# Mutations in a Minibinder Against a Bacterial DNA Methyltransferase

The target was a bacterial site-specific DNA-methyltransferase (adenine-specific).

Target sequence: MTQTTNNLAAYTWSLADLLRGDFKQSQYGRVILPFTLLRRLECVLAPGKDAVLAEYEKVRQMNLPEQAQEKMLLRASGGLSFFNTSKMDLARLGESDIKDNLESYIRDFSKDAREIFEYFKFGEFIGQLNDANLLYKIVQKVRIMDLSPKAISNHEMGLVFEELIRRFAESSNETAGEHFTPRDIVRLTTALVFMEDDDALTRPGLSAPSMTPPQAPAAFCPRGWNTCMS

Starting binder sequence: MDEEDEEERRFIVRILDALLEKLMQILYALQMIIKRLQRRAERRRRRGGDDDDEESEEERRKIRELEKLLNAILRMWMRLDDILEELKR

The predicted pose of the binder on its target:
């Protein structure tokens, strides 16, 4: 286990400590997983963010169809499957307006990435965290995590999410509404693939229990990785 | 033979990628030119220019022709991007 994955365990415990008293343990995964995902996506986007923002300023002034704008922004991202057009990041949300700014930041993701957070109903938990005066504190802990691909590979990140899902599923035994569903696991796995080519969807260890069986590694050679990762 | 086919595919991908970049530069330049001409036409109207004179009509015609060219290049760009993505699969 790398030093980065050990730091992720400490980070997870520190977030759980903040939630204690205001949230049930069954709800911890519904907060920690989306924030961890959000930080991972931000770290993946960071190398190309300036290029995307510069392109967005040009593209928004060119009266273009939405599909063309999206293609141009995806290309500017360095060929990633998603982008974010906000000038904000987790370090620049402020304190007094943090709920509105975080919601705006998430809204500025490309559609497929934005929909993952909508699927988790993350906005509901953002509101609850803000009402409990915890939102700023959680963001401060999340923003310092180095989840860049250089620090933690997509494979290692998948193992981290799998362990978080396992841990929070085991602690959540009271109601069906408090458990991660198989659909939540599939959506999280799909989000990880936005940072990689299609071959990552079929890798063992990233799949939810309801996913298809692993396929032969040779059939899923990462030839497309240099398009997605470079 | 299979290795040569894959190398030829990578070459075609590189060429299409470079072409898309050039077309993007042309699209940006055309939009900037159109925008500049539109602002110049607006300034002329504010100085009391007549919208019906021959110079105003010629200016509007130039803007329309550049917009048609922009749209044609955009359609080409979109098609080439689709082809590139298919070749990368």
């Amino acid at each position: 286990m790398t030093q980065t994955t050990n730091n992720l365990a400490a980070y997870t415990w520190s977030l759980a400590d903040l939630l204690r008293g205001d949230f049930k343990q069954s709800q911890y995964g519904r907060v920690i997983l989306p924030f961890t995902l959000l930080r991972r996506l931000e770290c993946v986007l960071a190398p190309g963010k300036d290029a995307v923002l510069a392109e967005y300023e040009k593209v928004r002034q060119m009266n273009l169809p939405e599909q063309a704008q999206e293609k141009m922004l995806l290309r500017a991202s360095g060929g990633l499957s998603f982008f974010n057009t906000s000038k904000m990041d987790l370090a620049r949300l402020g304190e007094s307006d943090i709920k509105d700014n975080l919601e705006s930041y998430i809204r500025d993701f490309s559609k497929d990435a934005r929909e993952i957070f909508e699927y988790f109903k993350f906005g509901e938990f953002i509101g609850q965290l803000n009402d409990a005066n915890l939102l700023y504190k959680i963001v401060q802990k999340v923003r310092i995590m180095d989840l860049s691909p250089k620090a933690i590979s997509n494979h290692e990140m998948g193992l981290v999410f799998e362990e978080l899902i396992r841990r929070f599923a085991e602690s959540s035994n009271e109601t069906a509404g408090e458990h991660f569903t198989p659909r939540d696991i599939v959506r999280l796995t799909t989000a990880l693939v936005f940072m990689e080519d299609d071959d990552a969807l079929t890798r063992p260890g990233l799949s939810a229990p309801s996913m298809t069986p692993p396929q032969a590694p040779a059939a899923f050679c990462p030839r497309g990785w240099n398009t997605c990762m470079s | 033979m299979d290795e040569e086919d894959e190398e030829e595919r990578r070459f075609i991908v590189r060429i299409l990628d470079a072409l898309l970049e050039k077309l993007m530069q042309i699209l940006y330049a055309l939009q900037m030119i159109i925008k500049r001409l539109q602002r110049r036409a607006e300034r002329r109207r504010r100085r009391g220019g007549d919208d019906d004179d021959e110079e105003s009509e010629e200016e509007r015609r130039k803007i329309r022709e550049l917009e048609k060219l922009l749209n044609a290049i955009l359609r080409m760009w979109m098609r080439l991007d689709d082809i590139l993505e298919e070749l990368k699969r």

All structures and binding outcomes described here were computed, with no experimental measurement behind them.

## Y28->F, Q31->L and L84->F

The first variant removed polar groups from Y28 and Q31 on the binder's first helix and made L84, on the second helix, aromatic. The old residues had no assignable partners, since the starting design could not be placed reliably on the target.

With these mutations, the binder was predicted to bind less tightly. Its position remained uncertain, so no contact explained the decline. The starting design stayed the current lead.

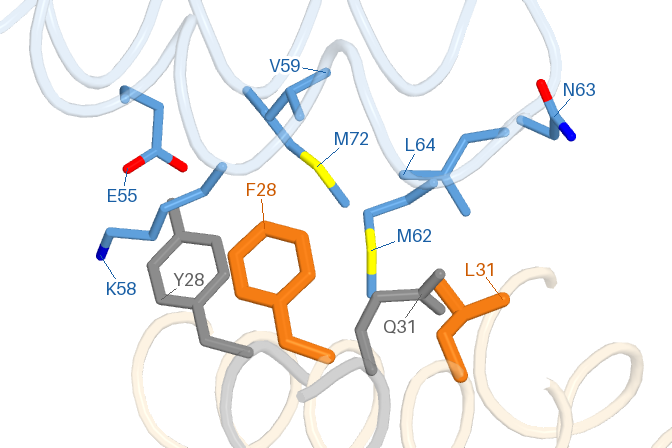
Y28->F and Q31->L with target residues including K58, M62 and N63 (old side chains gray, new ones orange, target residues blue). Each close-up shows one of several predicted models, with close polar atoms joined by dashes; the text counts only contacts that most of the models share.

## M24->F, L27->Y and D81->E

Aromatic rings replaced M24 and L27 on the first helix, and the acidic D81 on the second was lengthened. These residues also lacked known partners.

In the modelled complex, the variant bound less favorably than the current lead and was set aside. It too found no dependable placement, leaving the cause unclear.

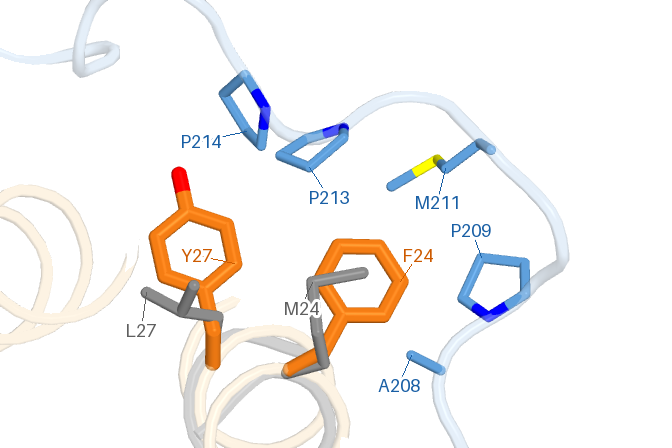
An overlay showing M24->F and L27->Y with target residues A208, P209, M211, P213 and P214.

## M24->R, M78->L and D81->Y

This variant put a positive charge at position 24 and, on the second helix, exchanged M78 for leucine and D81 for tyrosine. None of the old residues had an established contact.

The mutations were predicted to render the binder more potent, and the variant became the current lead. A defined interface emerged. R24 lay against target E55 and M72 and formed a salt bridge with E55, despite the nearby positive charges of target K58 and R75. L78 met target A68, and Y81 rested on target K71. A charge pair supported by nonpolar contacts plausibly fixed the binder in place, though the three contributions could not be separated.

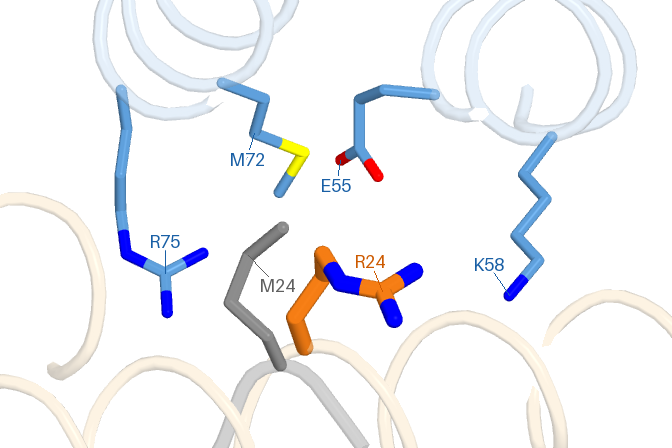
M24->R with target residues E55, K58, M72 and R75.

## E21->D, L27->I and M32->Q

All three mutations fell on the first helix. E21 had formed a salt bridge with target R75, L27 had grazed target M62 and M72, and M32 had leaned on target Q61.

Predicted binding was severely impaired, and the current lead was retained. The variant could no longer be positioned with confidence. Replacing the nonpolar M32 may have mattered, but the shorter acid and the altered branching at position 27 could not be excluded.

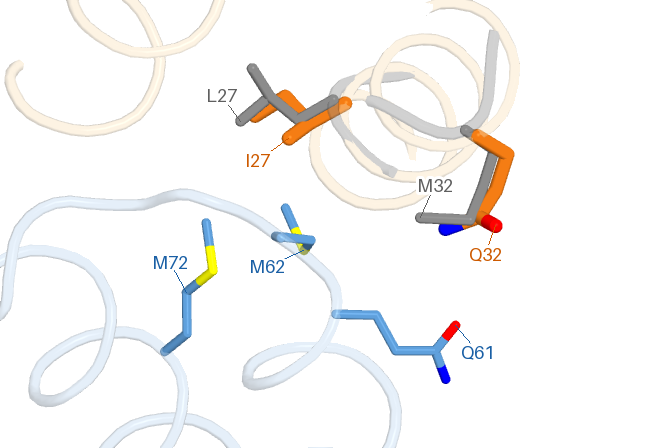
An overlay showing L27->I and M32->Q with target residues Q61, M62 and M72.

## L84->W

A single mutation enlarged L84, a second-helix residue that had made no consistent contact with the target.

Carrying tryptophan, the modelled complex appeared more stable, and this variant became the current lead. W84 lay against target R75 and G79. The binder shifted, bringing Y81 onto target R75 as well and easing R24 away from that like charge. The broad indole probably reached surface that leucine could not: arginine offers a flat partner for a ring, and glycine leaves the backbone accessible.

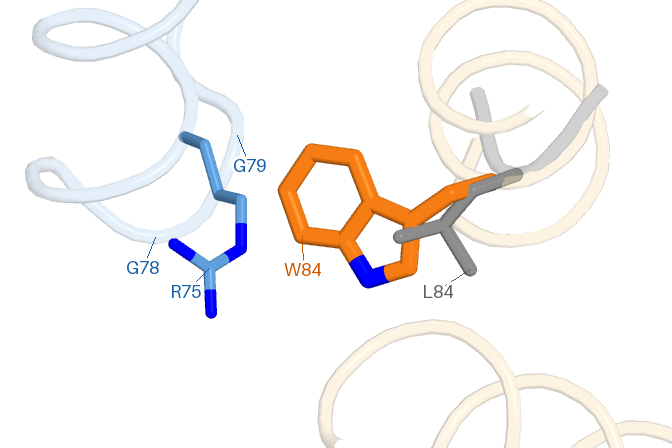
An overlay showing L84->W with target residues R75, G78 and G79.

## E6->L, Q31->I, L78->T and D82->S

On the first helix, E6 had been free of the target, while Q31 had touched target M62 and N63 and hydrogen-bonded to the N63 backbone. On the second, L78 had contacted target A68, and D82 had paired with target K71.

Together, the mutations were predicted to reduce affinity sharply and were not kept. No reliable binding arrangement remained. Isoleucine could not supply the side-chain hydrogen bond, serine could not form the salt bridge, and threonine offered less nonpolar surface, so several losses may have compounded.

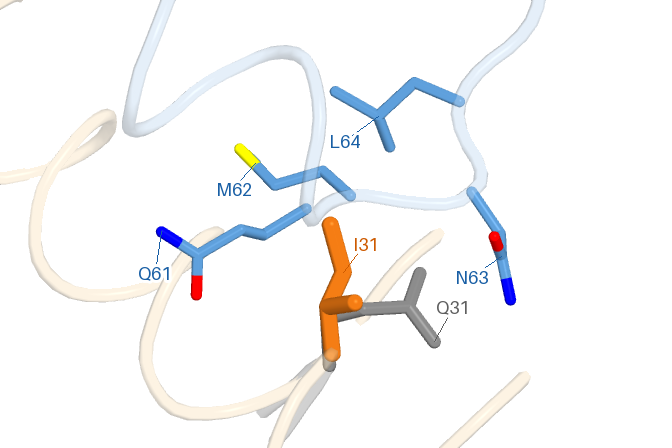
An overlay showing Q31->I with target residues Q61, M62, N63 and L64.

## E3->P, R24->N and Y81->R

E3, near the binder's N terminus, had no lasting partner. R24 had contacted target E55 and M72, forming a salt bridge with the former, and Y81 had covered target K71 and R75.

With these mutations, the binder was predicted to bind far less tightly, and the current lead stood. The variant's placement became uncertain. Asparagine lacked the reach and charge of R24, while arginine at position 81 would have faced two positive target residues. Either change offered a plausible cause.

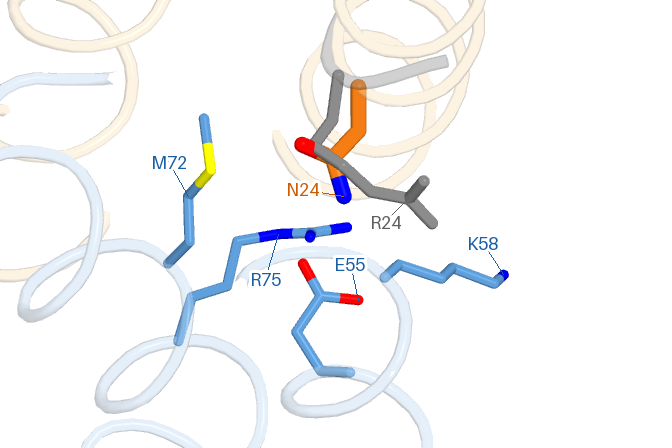
An overlay showing R24->N with target residues E55, K58, M72 and R75.

## E3->W, E86->L and K88->S

These mutations lay near the ends of the binder. E3 and E86 had not engaged the target, and K88 had only brushed target G78.

In the modelled complex, the variant bound about as favorably as the current lead, which was kept. The binder moved, but none of the new residues found a regular partner. The added nonpolar surface apparently lay where it could contribute little.

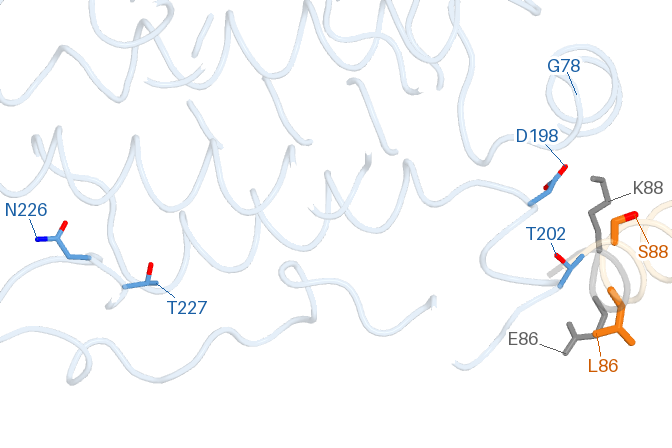
K88->S and E86->L with target residues including G78, D198 and T202.

## R9->E, Y81->E and E86->R

Charges were reversed at R9 and E86, both clear of the interface. An acid replaced Y81, whose ring had rested on target K71 and R75.

The mutations were predicted to render the binder much less potent and were discarded. E81 formed a salt bridge with target K71 but no longer covered R75. The binder shifted, and although W77 reached target R75, three polar links disappeared: E21 to target R75, Y28 to target Q61, and Q31 to the target N63 backbone. A complementary charge seemed a poor substitute for the ring, though the distant mutations may also have contributed.

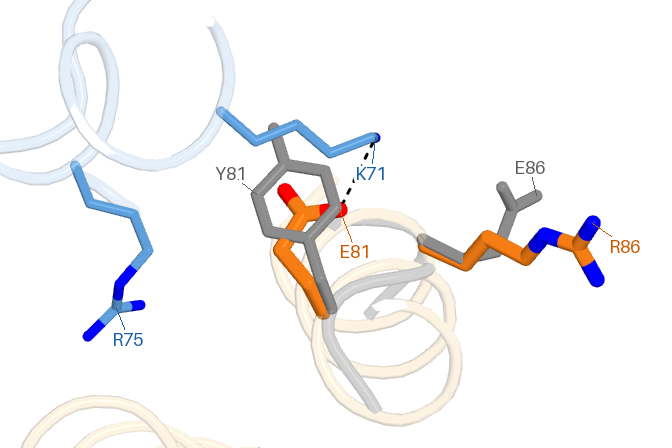
An overlay showing Y81->E and E86->R with target residues K71 and R75.

## D2->S, D51->E, L70->K and E85->K

D2 and D51 sat in binder loops and E85 on the second helix, all without persistent target contacts. L70, also on the second helix, had lightly touched target L64.

Predicted binding was improved, and the variant became the current lead with all four mutations. K70 hydrogen-bonded to the backbone of target M62 and N63, where a helix gave way to a loop. R24 gained contact with target M62, while Y28 and Q31 lost their hydrogen bonds. Lysine's amine suits the exposed carbonyls at a helix end, and K70 was the only new residue to engage the target. It was thus the likeliest contributor, although it was not tested alone.

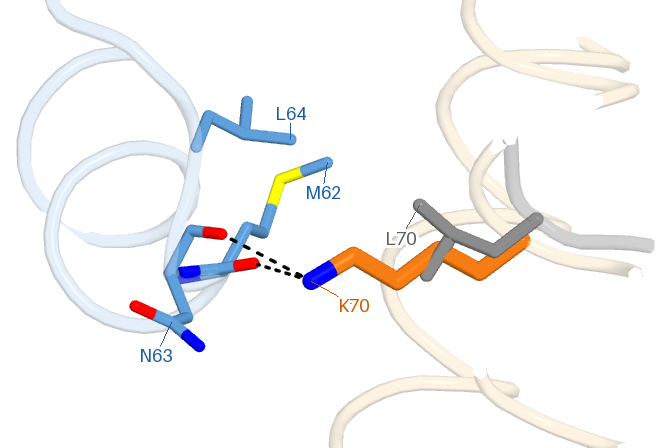
L70->K with target residues M62, N63 and L64.

## Y28->W, Q31->L, K35->L and W77->L

On the first helix, Y28 had lain across target K58, Q61 and M62, Q31 had touched target M62, and K35 had hydrogen-bonded to the target Q61 backbone. On the second, W77 had covered target K71 and M72.

Carrying these mutations, the modelled complex appeared far less stable, so the current lead was unchanged. The variant had no trustworthy placement. Crowding at position 28, lost polar groups at 31 and 35, and reduced coverage at 77 were all possible causes.

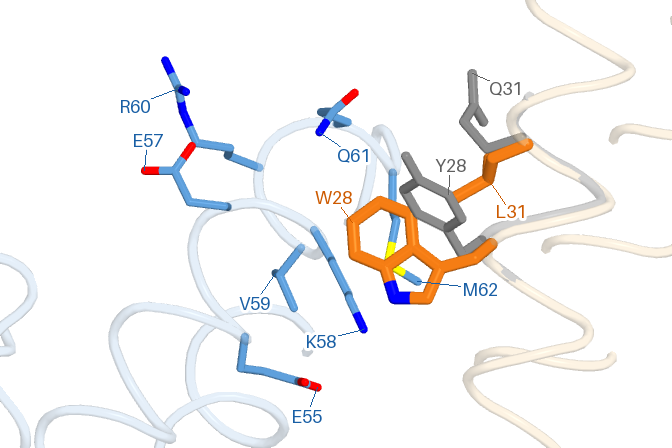
An overlay showing Y28->W and Q31->L with target residues including K58, Q61 and M62.

## D17->N, E21->D and Q25->D

These positions ran along one face of the first helix. D17 and E21 had both formed salt bridges with target R75, with D17 adding a backbone hydrogen bond and E21 sitting near the like-charged target E55. Q25 had no steady partner.

The set was predicted to enhance affinity and was carried forward as the current lead. N17 held target R75 through hydrogen bonds, D21 kept its salt bridge, and D25 formed a new one with target K58. Elsewhere, R24 left target M72 and neared target R75, and D82 lost its pairing with target K71. Spreading the acids across two positive target residues may have outweighed these costs. The result also showed that E21->D, part of an earlier unfavorable variant, could be accommodated in this setting.

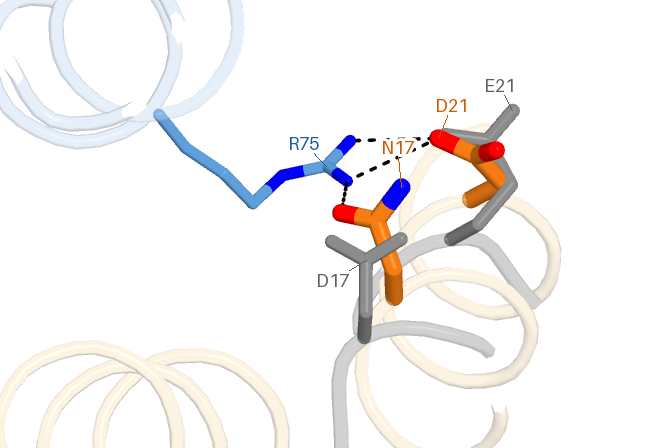
E21->D and D17->N with target residue R75.

## Y28->L, G49->L and E57->R

Y28 had spanned target K58, Q61 and M62. G49, in the binder's connecting loop, and E57, on its second helix, had been away from the interface.

With these mutations, the binder was predicted to bind about as tightly, and the current lead was retained. L28 touched the same three target residues, L49 and R57 made no lasting contact, and K35 lost its hydrogen bond to target Q61. Position 28 apparently needed nonpolar contact more than an aromatic ring.

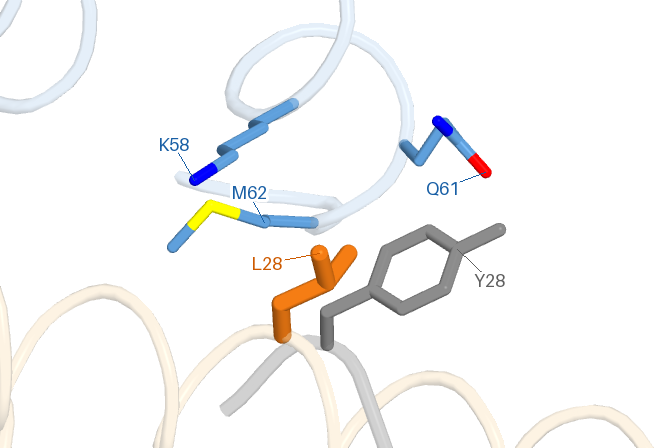
Y28->L with target residues K58, Q61 and M62.

## L20->I, K70->E, Y81->F and R89->M

L20 had rested on target R75, K70 had bonded to the backbone of target M62 and N63, and Y81 had covered target K71 and R75. The terminal R89 had no regular partner.

In the modelled complex, the variant bound far less favorably than the current lead and was dropped. I20 and F81 kept the old contacts, and M89 grazed target D197 and T202. E70, however, only skimmed target N63. Y28 and Q31 regained hydrogen bonds, but N17 lost its backbone bond to target R75 and Y28 left target K58. Because a carboxylate cannot donate hydrogen bonds to carbonyls, K70->E was the most plausible cause, though it was not isolated.

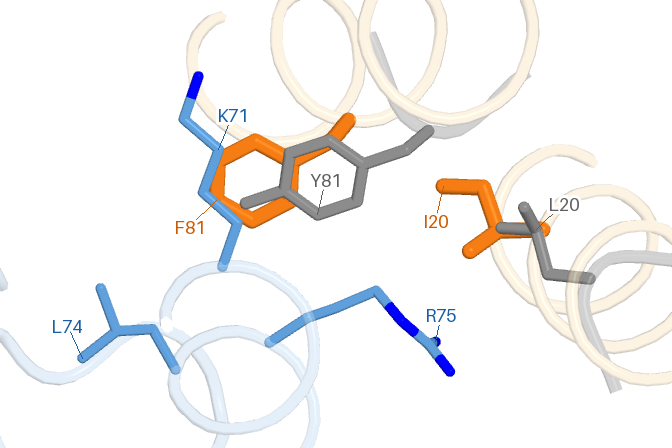
Y81->F and L20->I with target residues K71, L74 and R75.

## L27->I, Y28->L and R75->M

L27 had contacted target M62, and Y28 had contacted target K58, Q61 and M62. The binder's own R75, on the second helix, had not engaged the target.

The mutations were predicted to leave the binder about equally potent and were not adopted. I27 still met target M62, L28 kept target K58 and M62, and M75 found no partner. R24 regained target M72, while K35 lost its bond to target Q61. This patch seemed to accept differently shaped nonpolar residues. Since both L27->I and E21->D had now been tolerated, suspicion for their earlier joint setback fell on the accompanying M32->Q, although the backgrounds differed.

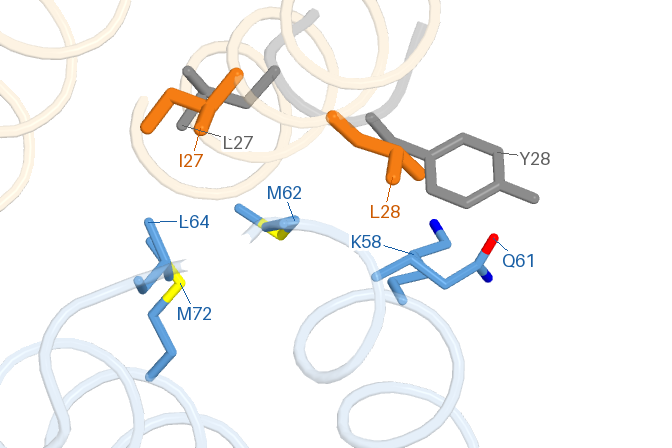
Y28->L and L27->I with target residues K58, Q61, M62, L64 and M72.

## The final design and the target's preferences

The best design overall was the lead established by D17->N, E21->D and Q25->D. It also carried M24->R, M78->L, D81->Y, L84->W, D2->S, D51->E, L70->K and E85->K. Its interface was modelled with confidence, and it was predicted to bind far better than the starting design.

Final binder sequence: MSEEDEEERRFIVRILNALLDKLRDILYALQMIIKRLQRRAERRRRRGGDEDDEESEEERRKIRELEKLKNAILRMWLRLYDIWKELKR

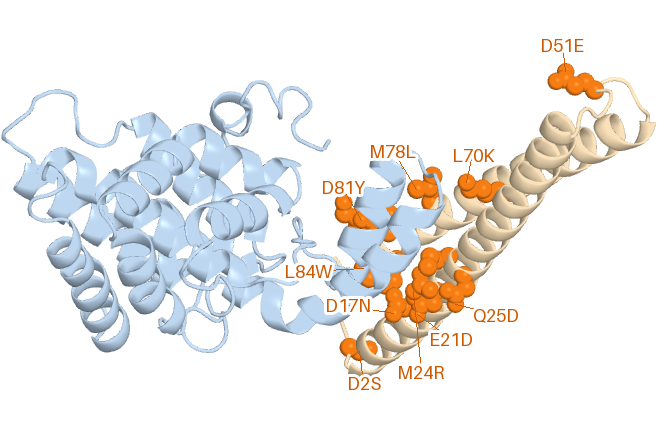
The whole final complex, with the target pale blue, the binder pale orange and side chains that differ from the start shown as orange spheres.

The predictions favored a binder that laid two helices across the target's helical and loop surface from E55 to G79. On the first helix, they favored matched polar groups: R24 for target E55, an acid at 25 for target K58, and N17 and D21 for target R75, with L20 alongside. Nonpolar residues at 27 and 28 covered target M62, with some freedom of shape. Q31 and K35 lined the edge near target Q61 to N63, although their hydrogen bonds appeared dispensable.

On the second helix, the predictions favored a hydrogen-bond donor such as K70 for the target M62 and N63 backbone, and the nonpolar L74 against target L64 and A68. Beyond these, the large aromatics W77, Y81 and W84 covered target K71, M72, R75 and G79. W84 was the only mutation whose predicted benefit was shown in isolation.

The predictions disfavored variants with a charge at 81, an acid at 70, a residue other than arginine at 24, a smaller side chain at 77 or an aliphatic one at 31, though each of these came with other mutations. Adding nonpolar residues away from the interface brought no predicted gain.